Q: The target is a bacterial DUF4440 domain-containing protein: MENNKEVQILEAEELLCKAMLESDTISLDKLLSSNLIFTNHLGQILGKKDDLEAHKSGLLRISHISVEDQQIKLQQDTAVIFAKVTINGNYDGNPANGTFRFTRVWQNTEGNHWEVIAAHSSLMTV

The starting binder is an antibody Fv: VH: QVQLVQSGAEVKKPGASVKVSCKAFQYISLTSYMHWVRQAPGQGLEWVGWIYLKNGDTNYAQKFQGRVTMTRDTSISTAYMELSRLRSDDTAVYYCARSYYASSPFMIWGQGTMVTVSS VL: DIQMTQSPSSVSASVGDRVTIACRASESIGDELNWYQQRPGKAPQLLIYAADNLQSGVPSRFSGSGSGTDFTLTINSLQPEDFATYYCQQTYEPPLTFGGGTKLEIK

A model of the two together, with the target as the first chain:
């Protein structure tokens, strides 16, 4: 039933994207580990609180997410997602668009409950 | 709102063609499948076929071979189904639906497009 | 093609009842069986995938079981919103065929 875990993680990825698009901090709180370490494309290390505050405050608004070249490596209760992600959005009133190579690590903690424990993004150049 | 939005209802005469569109708003994964499913009035669901969004590869139910063409335009996040040589028993609601793999469940459905074929 | 046979074609039940809907495949499909709910005038919605996995957001009163050729959807303690038509679907091989549907009516 490894395909079942792959379906679960693909659904979790889409739920994460939906929560980001809607600035749904309740869903984000459930999908992000309290121990999340996210390294952004500027080399900054961010946590769950930083992400929730950006959405809650209205500073970050995402309007579009397109996912390409998505791959999953599944090892028991850990899943590593690789994807090319194009994001359109607004940060503090300014356009904040980009195409990124994402690596995201999900951990299954209680059967069907998946949380992001680590992520890394790199900006894709022209 | 993350959703699939389909084109509006169509009324066609026998022998004509119809092209239905299905647009993904806000979110799209190109490593996924768009399926088309139809439902005649008062009847069950019938799978028409799929298109793989990344490369455009298609698989059609044998019943529709030679009459259906599925395409997509990834630049506008839109899939299309065209059905030719329409007949009265093609009258149905046509749904688009997306899955991650060919063998995966249909996670998100469009609202449906009513196609009526009458003389 | 793999044929999917649902039974019964319709069921009359009351709020609070337990309902069981059967689905049989004409050949083994492993666990590649999905269940959908369709309310009148609406698109289908996924309830259960891979025979027994509950879709996110679906109430726990829904459950699925089975493998191979014989599958069951069970609804415990029916609610008013559960009166709809239910379809099984195999995704083992194209064409990705659906069962004929089971209409669940209030009585």

Where do they meet?

A: The structures and binding outcomes here are all computed predictions, not measurements. VH CDR-H1 pairs backbone to backbone with a target strand at Ile65 and Val67. CDR-H3 and VL face a target helix bearing the acidic Glu6, Glu11 and Glu14 and the nonpolar Val7 and Leu10. Binder residues are marked VH or VL and numbered sequentially along each chain.

Q: What does glutamine in place of VH Arg98, in CDR-H3, do?

A: It is predicted to be deleterious. Arginine forms a salt bridge with target Glu14, which uncharged glutamine cannot do. That loss is a likely cause, though the variant cannot be placed reliably on the target.

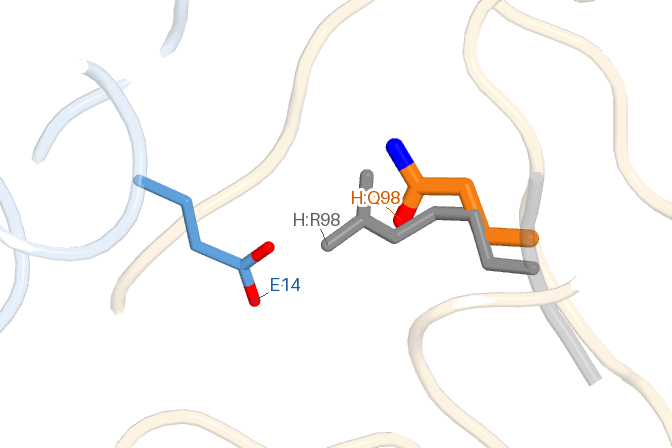
Glutamine in place of VH Arg98 near Glu14, with the old side chain gray, the new one orange and target residues blue. In every panel, a dashed line is a polar contact in that particular model; the text counts only contacts that most of the models share.

Q: And asparagine in place of VH Ser29, in CDR-H1?

A: This is expected to be a far stronger binder, and it becomes the current lead. Serine only grazes target Val67 and Gln70. Asparagine rests against Val67 and hydrogen-bonds to Gln70, so its longer reach seems to close a gap.

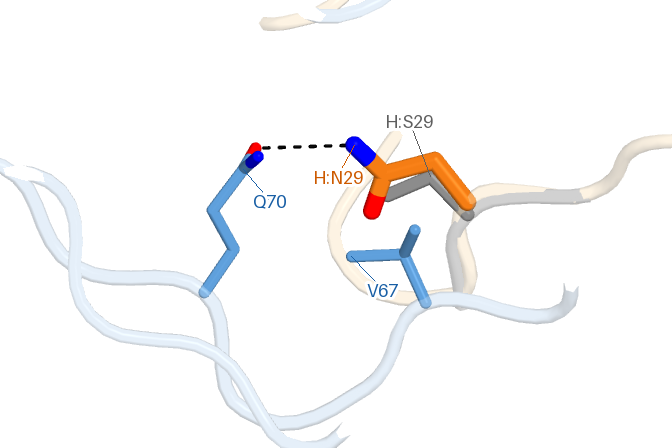
Asparagine in place of VH Ser29, with target Val67 and Gln70.

Q: Next door, what about threonine in place of VH Leu30?

A: The prediction is neutral, so leucine stays. Contact with target Glu68 goes, but the backbone hydrogen bond to Val67 remains, suggesting that the main chain matters most here.

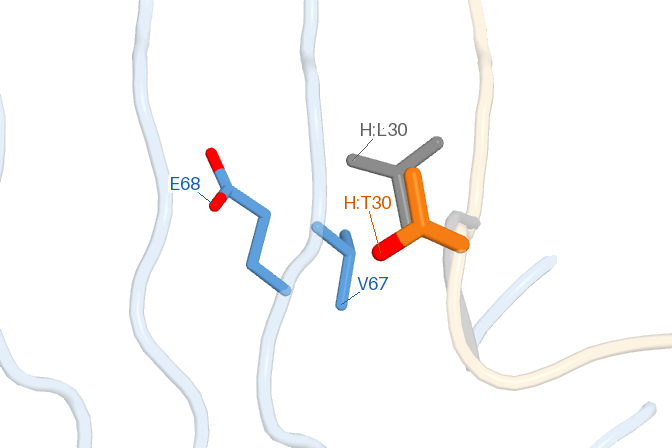
Threonine in place of VH Leu30, with target Val67 and Glu68.

Q: How does tyrosine in place of VL Ser56, in CDR-L2, fare?

A: It is predicted to be beneficial and is carried forward. Serine hydrogen-bonds to target Glu11, whereas tyrosine lies against Leu15. Covering that nonpolar side chain may account for the gain.

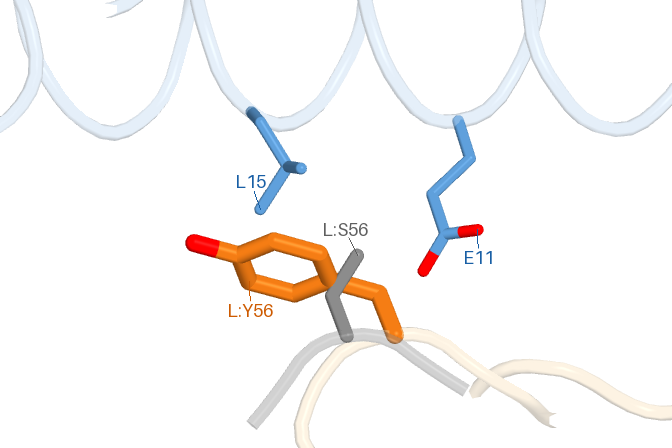
Tyrosine in place of VL Ser56, with target Glu11 and Leu15.

Q: In the same loop, what about threonine in place of VL Asn53?

A: A stronger binder is expected, and the current lead takes the replacement. Threonine keeps the hydrogen bond to target Asn4 but packs less against it. Meanwhile VL Ala50 gains contact with target Asn4, VH Tyr100 with Glu11, and VH Met107 with Val7. The compact side chain may let the helix settle closer.

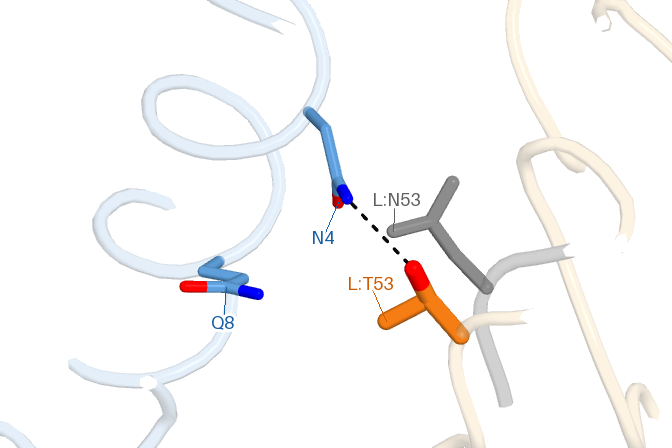
Threonine in place of VL Asn53, with target Asn4 and Gln8.

Q: Suppose a trial combines glycine in place of VH Arg98 with phenylalanine in place of framework VL Tyr49?

A: The pair is predicted to be strongly deleterious. Glycine cannot form the salt bridge to target Glu14, and the ring that sat against target Val7 loses its hydroxyl. No dependable binding arrangement emerges, and the two effects cannot be separated.

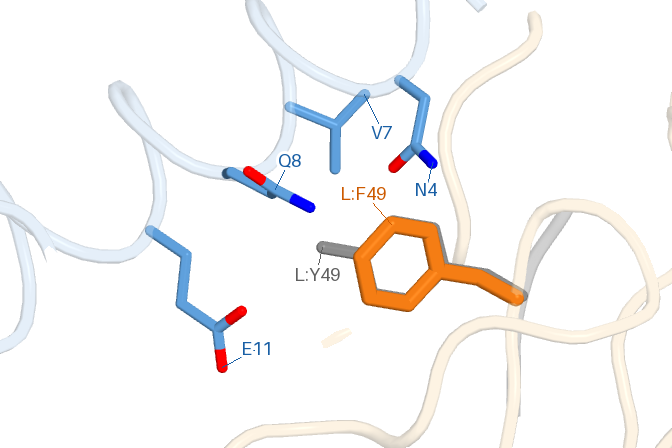
Phenylalanine in place of VL Tyr49, overlaid on the earlier design's pose, with target Asn4, Val7, Gln8 and Glu11.

Q: What about glutamine in place of VH Leu30 with lysine in place of VH Arg98?

A: That variant is expected to be a weaker binder. Glutamine keeps leucine's contacts and adds a hydrogen bond to target Ser66, while lysine preserves the Glu14 salt bridge. VL Ala50 loses touch with target Asn4, but the contacts do not clearly explain the decline.

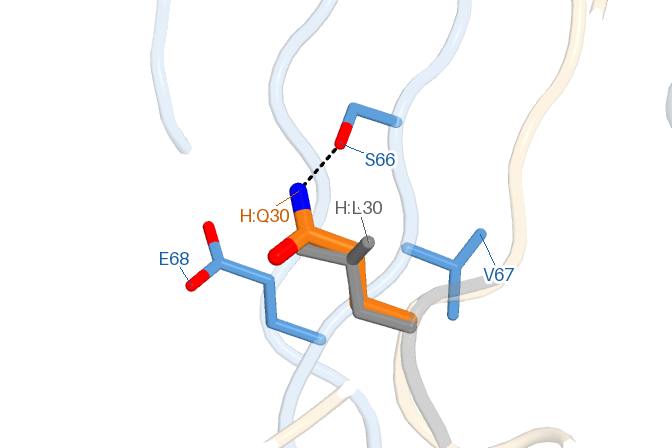
Glutamine in place of VH Leu30, with target Ser66, Val67 and Glu68.

Q: How does glutamine in place of VH Arg98 behave in the current lead?

A: Again the prediction is deleterious. Glutamine only brushes target Glu14, and VH Thr31 trades packing against target Asp69 for hydrogen bonds to the backbone of Asp69 and Gln70. Those bonds apparently cannot make up for the missing charge pair.

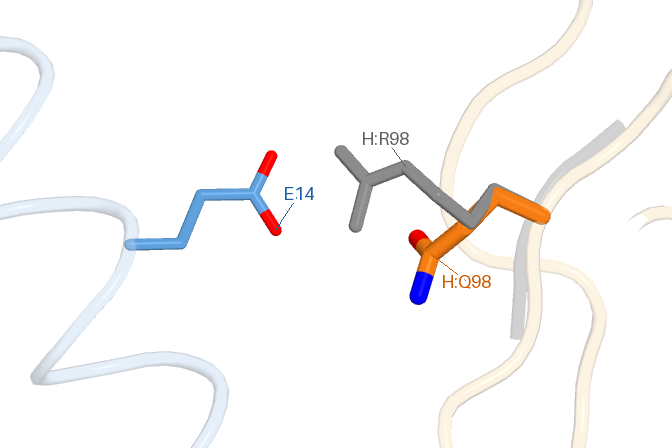
Glutamine in place of VH Arg98, with target Glu14.

Q: And phenylalanine in place of VH Asn29, together with lysine in place of VL Gln55 in CDR-L2?

A: Together they are predicted to be neutral, and neither is kept. Phenylalanine gives up the hydrogen bond to target Gln70 but lies against Glu14, Cys17, Val67 and Gln70, and neighboring VH Tyr27 shifts its contacts. Lysine turns a hydrogen bond with target Glu11 into a salt bridge. A gain and a loss could be cancelling.

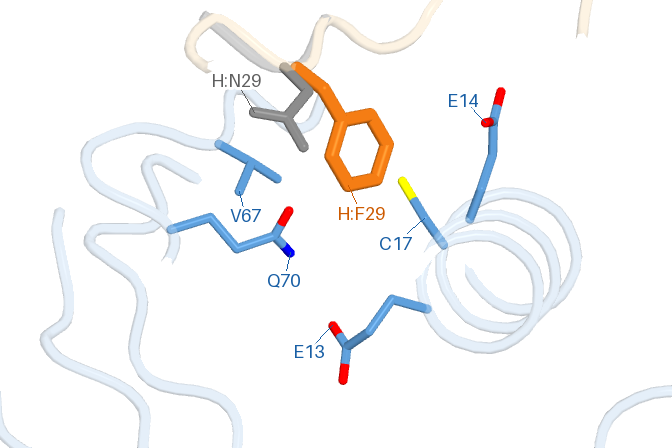
Phenylalanine in place of VH Asn29, with target Glu14, Cys17, Val67 and Gln70.

Q: What does phenylalanine in place of VH Tyr100, in CDR-H3, do?

A: Predicted binding is essentially unchanged, so tyrosine remains. The hydrogen bonds to target Glu14 and the Leu10 backbone disappear, yet the ring covers Leu10, Glu11 and Glu14. The hydroxyl therefore looks dispensable.

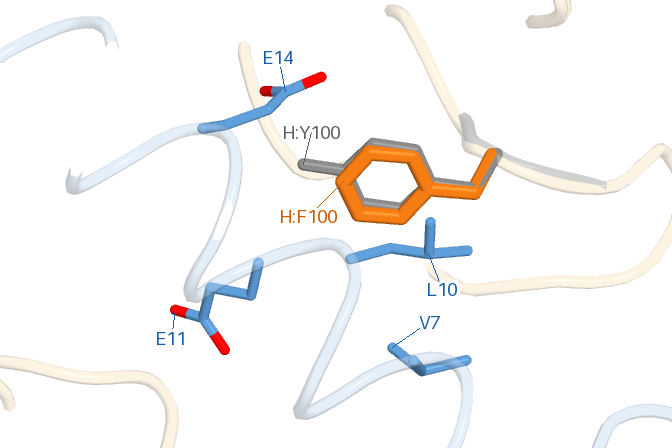
Phenylalanine in place of VH Tyr100, with target Leu10, Glu11 and Glu14.

Q: And tryptophan in place of VH Tyr27, in CDR-H1?

A: A far weaker binder is expected. Tyrosine nestles between helix and strand, against target Glu14, Cys17, Ile65 and Val67. Tryptophan holds no lasting contact, and although VH Ile28 finds new packing, both it and VH Gln26 lose their backbone bonds to target Ile65. The larger ring probably does not fit and disturbs the strand pairing.

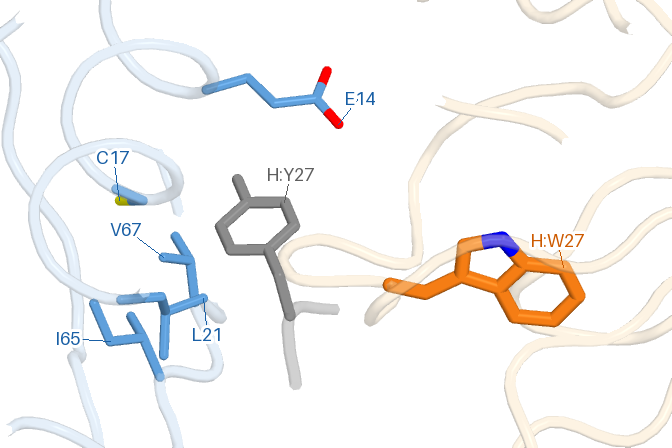
Tryptophan in place of VH Tyr27, with target Glu14, Cys17, Ile65 and Val67.

Q: How about histidine in place of VH Asn29?

A: It is predicted to be deleterious. Like asparagine, histidine touches target Val67 and hydrogen-bonds to Gln70, so the local contacts offer no explanation. Elsewhere, VH Ile28 gains contact with target His64 and VH Tyr100 loses it with Glu11, hinting at a shifted fit.

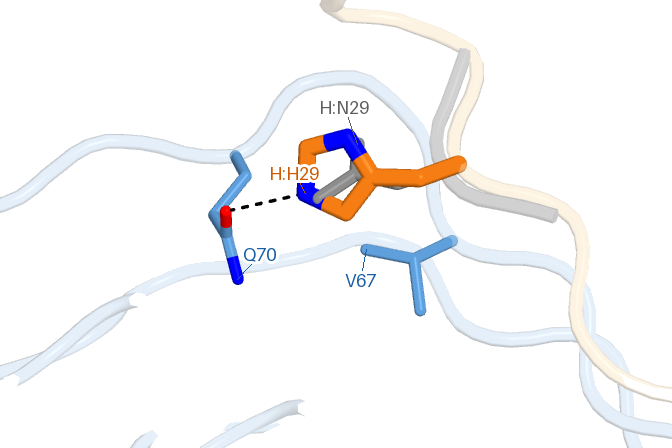
Histidine in place of VH Asn29, with target Val67 and Gln70.

Q: What happens with glutamate in place of VH Tyr101, in CDR-H3, plus proline in place of VL Tyr49?

A: The combination is expected to bind far more weakly. VH Tyr101 hydrogen-bonds to target Glu6 and leans on Glu6 and Leu10, whereas glutamate brings a negative charge beside that acid. Proline still touches target Val7 but could strain the framework. Either replacement, or both, may be responsible.

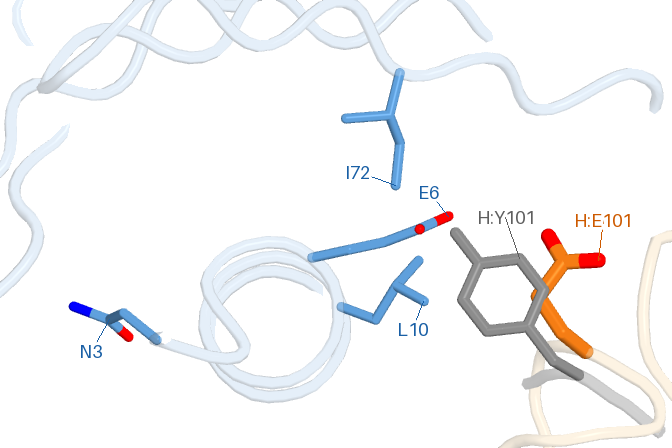
Glutamate in place of VH Tyr101, with target Glu6 and Leu10.

Q: And lysine in place of VL Gln55 with serine in place of VL Tyr56?

A: This pair is predicted to be beneficial and becomes the current lead. Lysine forms a salt bridge where glutamine hydrogen-bonded to target Glu11. Serine gives up the Leu15 contact while retaining the backbone hydrogen bond to Glu11. The charge pair is a plausible reason, but no trial tests this lysine alone.

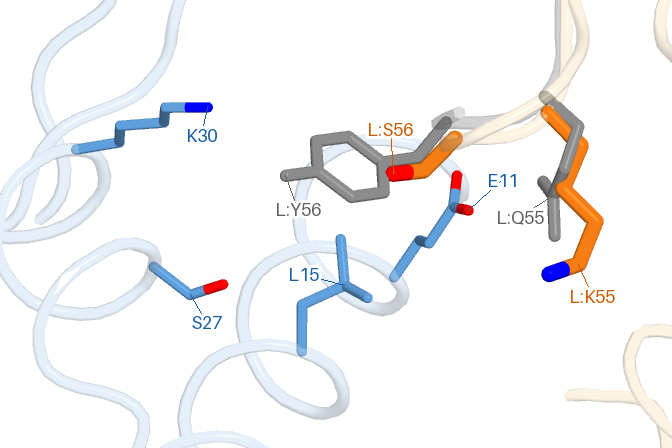
Lysine in place of VL Gln55 and serine in place of VL Tyr56, with target Glu11 and Leu15.

Q: In this background, what does threonine in place of VH Leu30 do?

A: Once more it is predicted to be neutral, and leucine is retained. The main-chain pairing with target Val67 persists, while an extra hydrogen bond to the Val67 backbone replaces the Glu68 contact.

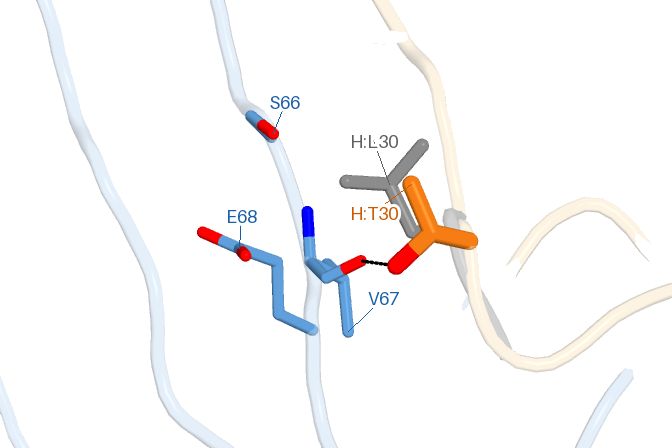
Threonine in place of VH Leu30, with target Ser66, Val67 and Glu68.

Q: What about methionine in place of VH Tyr100?

A: The prediction is strongly deleterious. Methionine touches only target Leu10, losing tyrosine's hydrogen bonds and Glu11 contact. VH Tyr101 also parts from target Val7, and VL Lys55 loses its salt bridge. Since phenylalanine is tolerated, a flat aromatic ring seems to be what this stretch of helix needs.

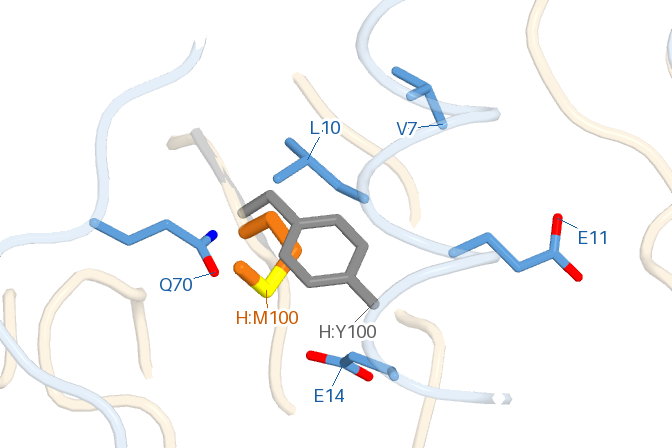
Methionine in place of VH Tyr100, with target Val7, Leu10, Glu11 and Glu14.

Q: Which design ranks highest overall?

A: The one with VH Asn29, VL Thr53 and VL Lys55, with VL Ser56 as at the start. It is expected to be a far stronger binder than the starting design, and its interface is modelled with confidence: VH: QVQLVQSGAEVKKPGASVKVSCKAFQYINLTSYMHWVRQAPGQGLEWVGWIYLKNGDTNYAQKFQGRVTMTRDTSISTAYMELSRLRSDDTAVYYCARSYYASSPFMIWGQGTMVTVSS VL: DIQMTQSPSSVSASVGDRVTIACRASESIGDELNWYQQRPGKAPQLLIYAADTLKSGVPSRFSGSGSGTDFTLTINSLQPEDFATYYCQQTYEPPLTFGGGTKLEIK

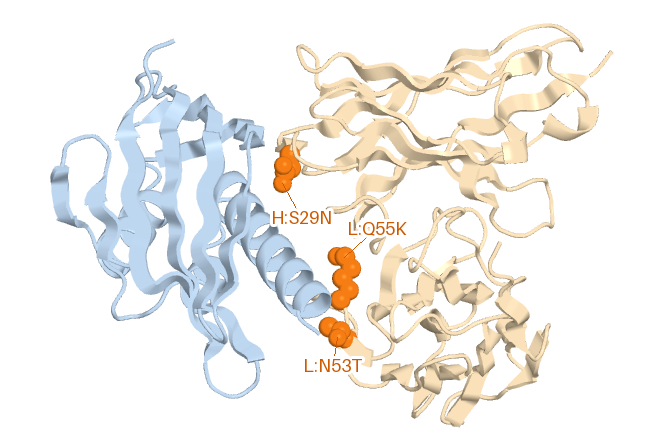
The final complex, with the target pale blue, the binder pale orange and side chains that differ from the start as orange spheres.

Q: So what does this target want from a binder?

A: Along the strand, the predictions favor intact backbone pairing through VH Gln26, Ile28 and Leu30, with VH Tyr27 tucked against the helix and VH Asn29 reaching target Gln70. VH position 30 accepts leucine or threonine.

Along the helix, they favor VH Arg98 opposite target Glu14, tyrosine or phenylalanine at VH position 100, and VL Thr53 beside target Asn4. VL Lys55 with VL Ser56 suits target Glu11.

They disfavor an uncharged residue at VH position 98, tryptophan at VH 27, histidine at VH 29 and methionine at VH 100. An acid facing target Glu6 and proline at VL 49 also look risky, though they are only assessed together.